The target is an RNA-binding S4 domain-containing protein from Pseudomonadota.

Target sequence: MRLDLFLKFARLFKRRSLAQEVVKDGCVTVNDRVAKPGTPLKVGDRIVITLATRRMELEVAAVAGHQPKKEQAGALFTWVSDARTAPPNELEDDF

Starting nanobody, numbered sequentially along the chain: QVQLVESGGGLVQAGGSLRLSCAASGSISIGAVWGWYRQAPGKQRELVAAIDVLDKIDYADSVKGRFTLSRDNAKNTVYLQMNSLKPEDTAVYYCNVYSKTSYWGQGTQVTVSS

Co-folded model of the target and the binder:
Amino acid sequence: MRLDLFLKFARLFKRRSLAQEVVKDGCVTVNDRVAKPGTPLKVGDRIVITLATRRMELEVAAVAGHQPKKEQAGALFTWVSDARTAPPNELEDDF
Amino acid sequence: QVQLVESGGGLVQAGGSLRLSCAASGSISIGAVWGWYRQAPGKQRELVAAIDVLDKIDYADSVKGRFTLSRDNAKNTVYLQMNSLKPEDTAVYYCNVYSKTSYWGQGTQVTVSS
């Protein structure tokens, strides 16, 4: 299953094109390697998404042929961690 | 280099509405956070609203339900729709783009009279 489709089906991204752009920007690793939008996924793969104020680490739990319903999207993966930093309040002192 | 230009500030009566715009020039990381901050005289600058690439929006509690943040990626612009304005919302409003570093606009004054 393609990485960009998986990210959309899991509802981590609303659109496949957005998932593709985030992956192309180098924000996503699969098993510690910087991924491409077409990177094939299998159950047990580790995905790390690193954004400005959020780092998500997931383990692939299932792959799907079509997008699941919203309440079932979480069944595609298990959370390893979901770390957030406060945006810009920490930067106010360094202003 | 990235430059941010705010617009849409002004004087409005309590209960009124304003729409702020922030347009960026230059290349912005897709993973960056876009936000609005405000600073009233004698106070620290505080977060008003921020949006990430995943469309997760964080609002300050004091503005939740009254302010709406939105983004137009084609125009490299974010908007802050401010409804039901109160005198307490009077401040200079700053646009911010944050990734590893921050870029700030020059600010736009919002004044809400009673």

Every structure and every effect on binding described here is a computed prediction, not a measurement.

Q: What happens with Gly31 to Arg in the binder's CDR1, plus Val53 to Ile and Leu54 to Arg in CDR2?

A: Predicted binding is weaker, and the mutant finds no reliable pose. Originally, Gly31 makes a backbone hydrogen bond with target Ala52, Val53 touches target Leu18, Val22 and Leu51, and Leu54 rests on target Phe13, Leu51 and Met56. Arginine may suit that greasy patch poorly, but no single swap can be blamed.

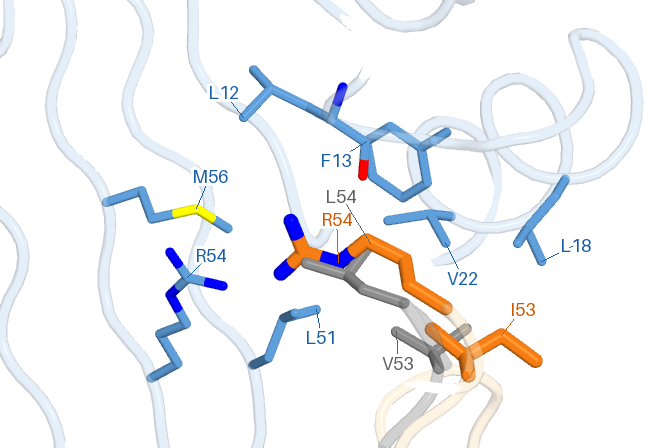
Leu54 to Arg and Val53 to Ile, overlaid on the earlier pose near target Phe13, Val22 and Leu51, with old side chains gray, new ones orange and target residues blue. Here and below, any dashes link polar atoms that lie close in one sampled model; only those that persist from model to model count as bonds in the text.

Q: How about Lys56 to Asp in CDR2?

A: This is predicted to impair binding. Lys56 lies against target Arg84, so reversing its charge looks attractive, yet no convincing pose results. Contact from lysine's long chain may matter more than the repulsion.

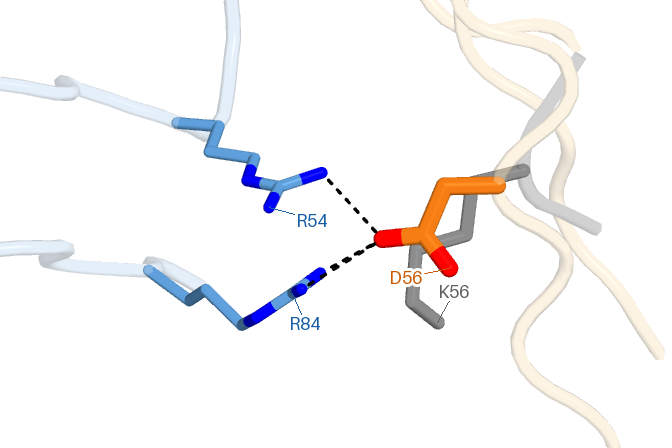
Binder Lys56 to Asp, with target Arg54 and Arg84.

Q: What if Leu54 goes to Trp, with Tyr98 to Arg and Ser99 to Arg in CDR3?

A: Predicted binding is essentially unchanged. Trp54 keeps leucine's partners, reaches target Arg54 and hydrogen-bonds to the backbone of target Leu12. Arg99 meets target Asp25 and Cys27. However, Arg98 keeps target Pro88 and adds Leu91 while losing Ala52 and Thr53, and the backbone bond from binder Gly31 disappears. Gains and losses may cancel, and the starting design stays.

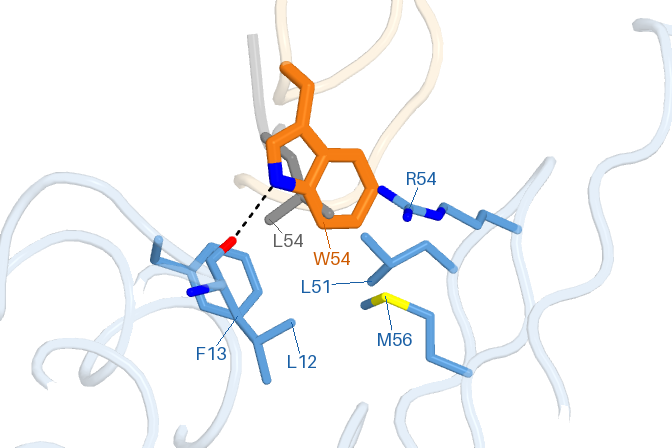
Binder Leu54 to Trp, with target Leu12, Phe13, Leu51, Arg54 and Met56.

Q: What does Ile30 to Thr do in CDR1?

A: The predicted effect is negative. Ile30 leans on a target helix at Glu21, Val22 and Asp25, whereas the mutant has no dependable pose. Threonine is similarly branched but smaller and more polar, so it probably covers this surface less well.

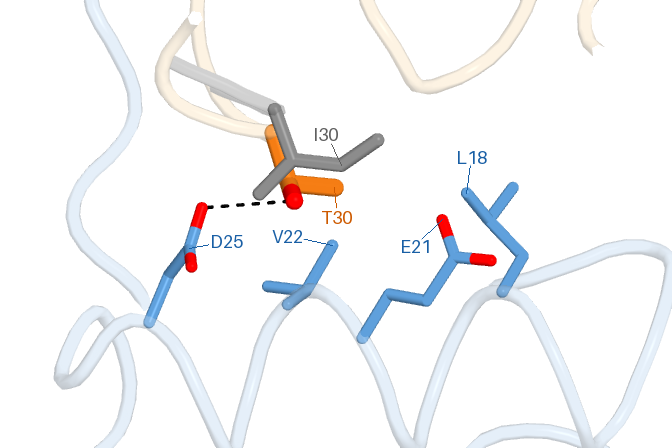
Binder Ile30 to Thr, with target Leu18, Glu21, Val22 and Asp25.

Q: And Ala32 to Phe, further along CDR1?

A: The swap is predicted to be harmful, leaving the binder's placement uncertain. Ala32 only grazes target Ala52. A large ring might crowd the interface or reshape the loop, though so faint a contact cannot tell us which.

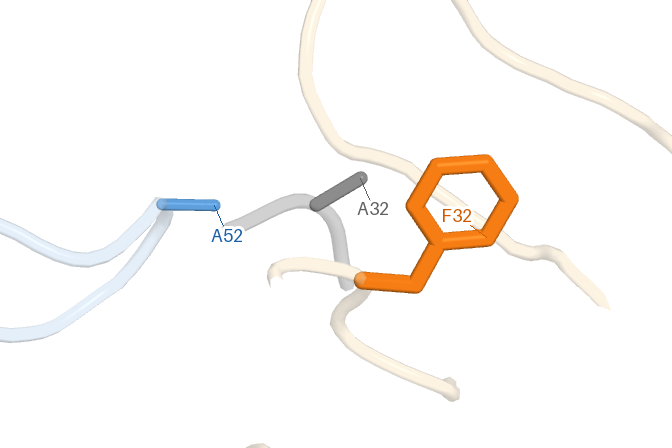
Binder Ala32 to Phe, with target Ala52.

Q: Does Ser102 to Gly in CDR3 make a difference?

A: It is predicted to be harmless, with no real gain, and is not kept. Ser102 brushes target Leu91, while glycine makes no lasting contact. The pose moves, but this side chain seems to contribute little.

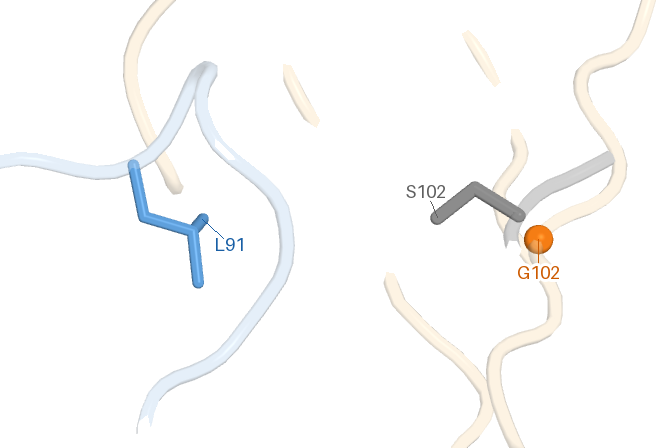
Binder Ser102 to Gly, with target Leu91.

Q: What about Leu54 to Asp in CDR2?

A: Predicted binding is reduced, and no credible pose emerges. Covering target Phe13, Leu51 and Met56 with a short, charged side chain would sacrifice hydrophobic contact and strip water from the charge. That reading fits the tolerance of tryptophan in the earlier triple mutant.

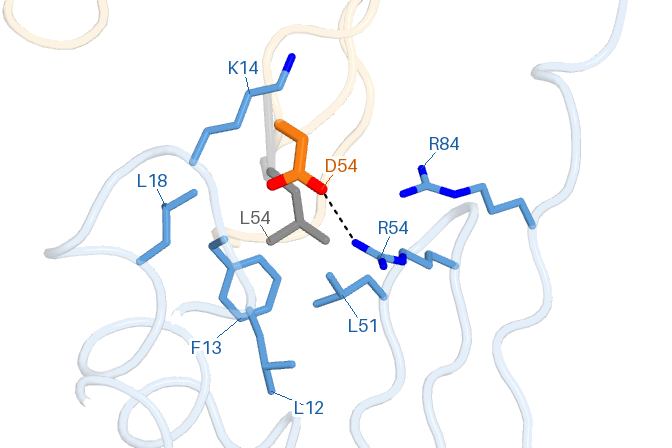
Binder Leu54 to Asp, with target residues including Phe13, Lys14 and Leu51.

Q: How does Asp58 to Tyr in CDR2 fare?

A: It is predicted to improve binding. Asp58 has no consistent partner, while tyrosine reaches target Thr53, Ala86 and Pro87. Aromatic rings sit well against proline, which may help. Framework Leu47 also gains contact with target Asn89, although the backbone bond between binder Gly31 and target Ala52 is lost. This mutant becomes the best design so far.

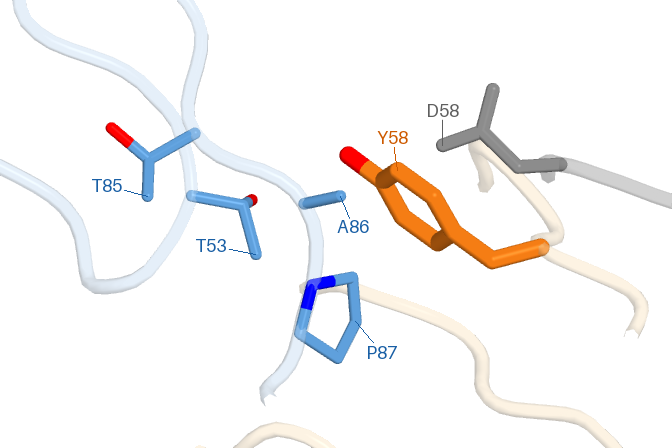
Binder Asp58 to Tyr, with target Thr53, Thr85, Ala86 and Pro87.

Q: With Tyr58 in place, what does Tyr98 to Ile do in CDR3?

A: Predicted binding is weaker. Tyr98 rests on target Pro88, but isoleucine only skims target Ala52. A new backbone bond between framework Arg45 and target Leu91 apparently cannot make up for the lost reach.

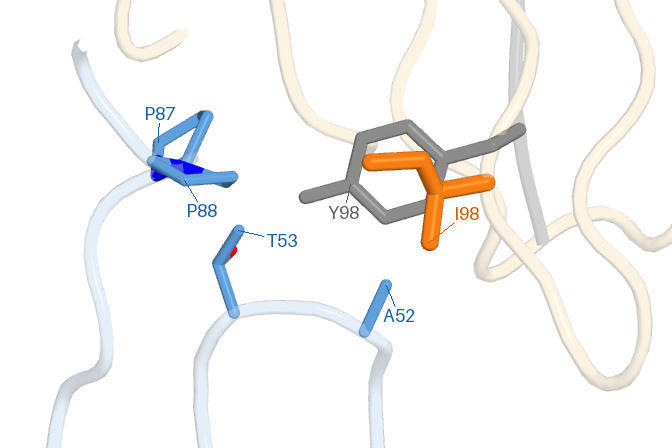
Binder Tyr98 to Ile, with target Ala52, Thr53, Pro87 and Pro88.

Q: What comes of Ile30 to Leu and Val33 to Ile in CDR1, with Asn96 to Asp in CDR3?

A: The predicted effect is strongly negative, with no trustworthy pose. Beforehand, Ile30 contacts target Leu18 and Glu21, Val33 lightly touches target Ala52 and Thr53, and Asn96 grazes target Leu91. The swaps look mild, but altered shape or the added charge could each be responsible.

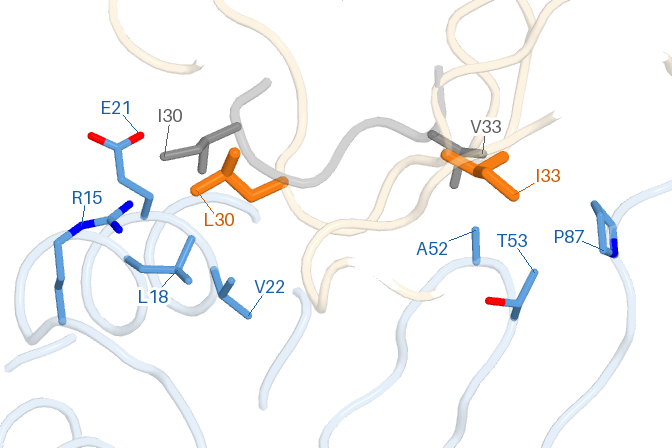
Binder Ile30 to Leu and Val33 to Ile, with target residues including Leu18, Glu21, Ala52 and Thr53.

Q: What about Tyr98 to Asn?

A: Predicted binding is much weaker, and the mutant cannot be placed with confidence. Asparagine is polar like tyrosine's tip, but probably too short to replace the ring against target Pro88.

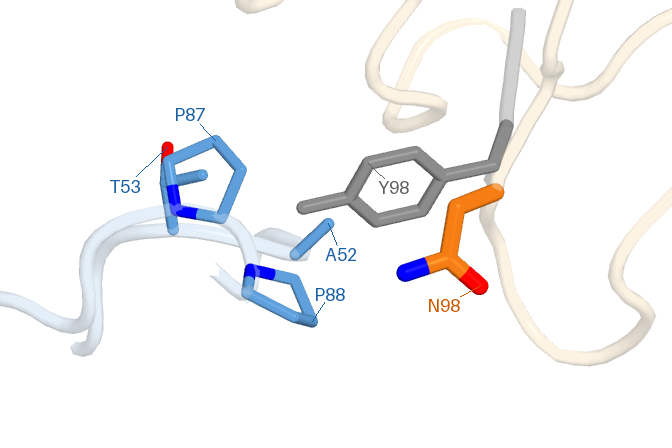
Binder Tyr98 to Asn, with target Ala52, Thr53, Pro87 and Pro88.

Q: What happens when CDR1 takes Gly31 to Ser, Val33 to Thr and Trp34 to Met?

A: Predicted binding is improved. Where Gly31 only brushed target Asp25, Ser31 meets target Leu51 and restores the backbone bond to target Ala52. Threonine keeps valine's shape at position 33 but adds a hydroxyl, and a faint touch becomes a hydrogen bond with target Thr53. Position 34 has no steady target contact either way. The new bonds plausibly help, though no swap is tested alone. All three join Tyr58 in the best design so far.

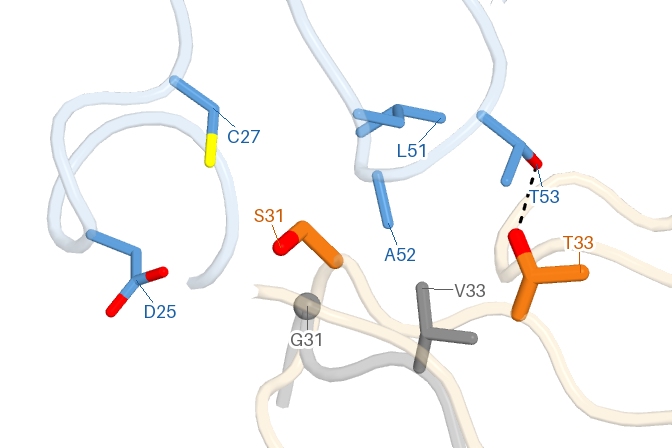
Binder Gly31 to Ser and Val33 to Thr, with target residues including Leu51, Ala52 and Thr53.

Q: On this background, how does Tyr98 to His do?

A: It is predicted to impair binding severely. Tyr98 now spans target Ala52, Thr53, Pro87 and Pro88. Histidine keeps only Ala52 of these, meeting target Leu91 and Asp93 in a shifted pose. A smaller, more polar ring seems unable to bridge the same surfaces.

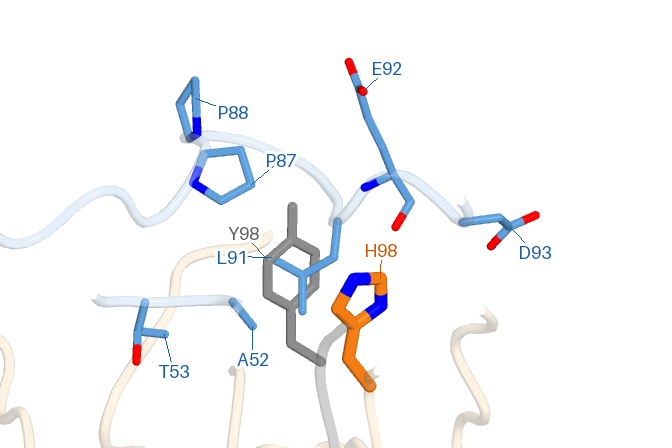
Binder Tyr98 to His, with target residues including Ala52, Pro88, Leu91 and Asp93.

Q: What if Ile30 to Asn and Ser31 to Leu in CDR1 are combined with Asp55 to Tyr in CDR2?

A: Predicted binding is greatly reduced, and no reliable pose remains. The swaps disturb Ile30's hold on the target helix, Ser31's fit against target Leu51 and Ala52, and Asp55's salt bridge with target Lys14. Any of these could matter.

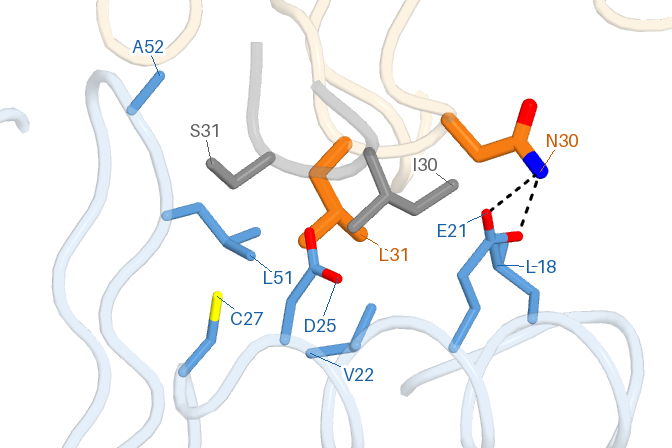
Binder Ser31 to Leu and Ile30 to Asn, with target residues including Val22, Asp25, Leu51 and Ala52.

Q: And Tyr98 to Gly?

A: This is predicted to be very harmful. Of tyrosine's contacts, only a light touch on target Ala52 survives. The pose shifts, and despite some new contacts, binder Ile30 loses target Val22 and Asp25. Tyr98 may therefore help position CDR1 too.

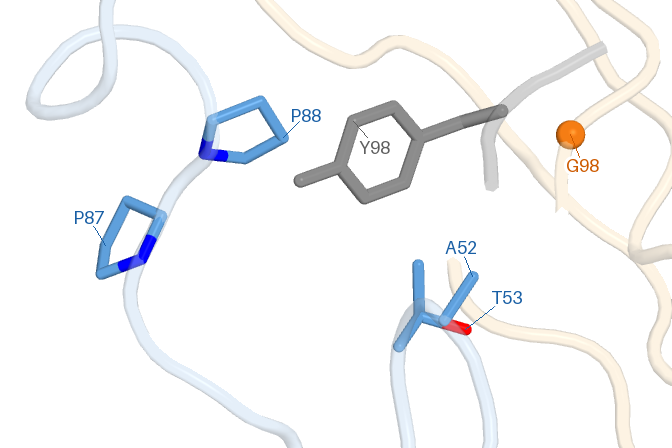
Binder Tyr98 to Gly, with target Ala52, Thr53, Pro87 and Pro88.

Q: What is the effect of Leu54 to Asp, Tyr58 to Ser and Tyr98 to His together?

A: Predicted binding is far weaker, with no convincing pose. Asp54 and His98 each fared badly alone, and serine also removes the Tyr58 ring, which now lies against target Arg84. Its share of the loss cannot be separated out.

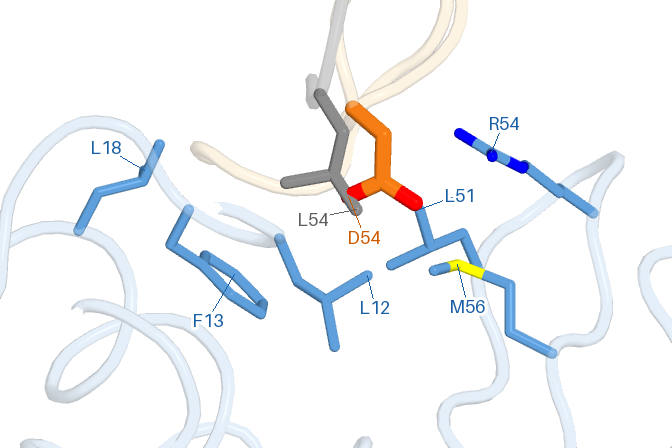
Binder Leu54 to Asp, overlaid on the earlier pose near target Phe13, Leu51 and Met56.

Q: What does Ser29 to Asp do in CDR1?

A: The predicted effect is positive, and the swap is kept. Ser29, hydrogen-bonded to target Asp25 in the starting design, by now hardly touches it, and Asp29 has no steady partner. The contacts do not explain the gain.

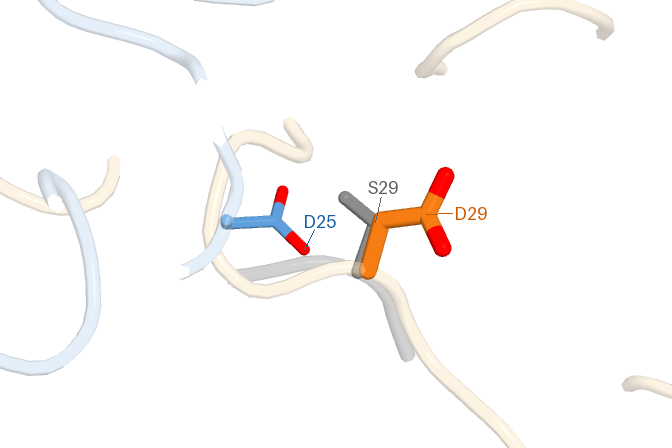
Binder Ser29 to Asp, with target Asp25.

That mutant is the best design overall, carrying Ser29 to Asp, Gly31 to Ser, Val33 to Thr, Trp34 to Met and Asp58 to Tyr. Its predicted binding is much stronger than the starting design's, with moderate confidence in the modelled interface.

Final sequence: QVQLVESGGGLVQAGGSLRLSCAASGSIDISATMGWYRQAPGKQRELVAAIDVLDKIYYADSVKGRFTLSRDNAKNTVYLQMNSLKPEDTAVYYCNVYSKTSYWGQGTQVTVSS

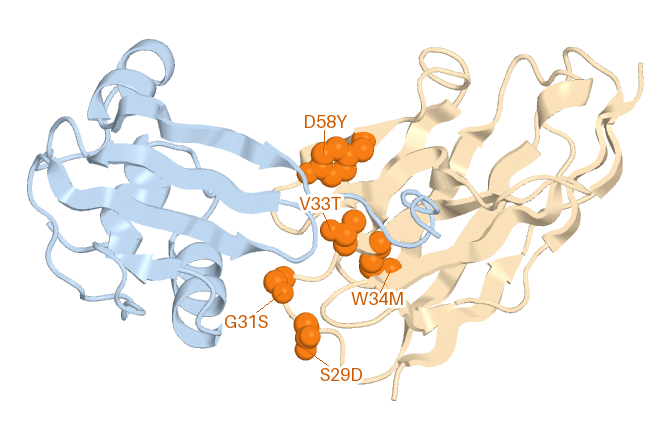
The final complex, with the target pale blue, the binder pale orange and side chains that differ from the start as orange spheres.

For this target, the predictions favor hydrophobic side chains at two binder positions: Ile30 against the target helix at Val22 and Asp25, and Leu54 on target Phe13, Leu51 and Met56, with binder Val53 alongside. They favor small polar residues at binder positions 31 and 33, where serine and threonine, introduced together with Met34, form a backbone bond to target Ala52 and a hydrogen bond to target Thr53.

Tyrosine is preferred at binder position 58, finally against target Arg84, and at 98, against target Ala52 and Thr53. Every single swap of Tyr98 weakens predicted binding, and arginine there breaks even only alongside other changes. The final model also pairs binder Asp52 with target Arg54 and binder Asp55 with target Lys14, and favors Asp29 for reasons that remain unclear.

In the binder, the predictions argue against smaller side chains at 98, threonine at 30, a bulky ring at 32, and aspartate at 54 or 56, even when a nearby positive charge on the target makes it tempting.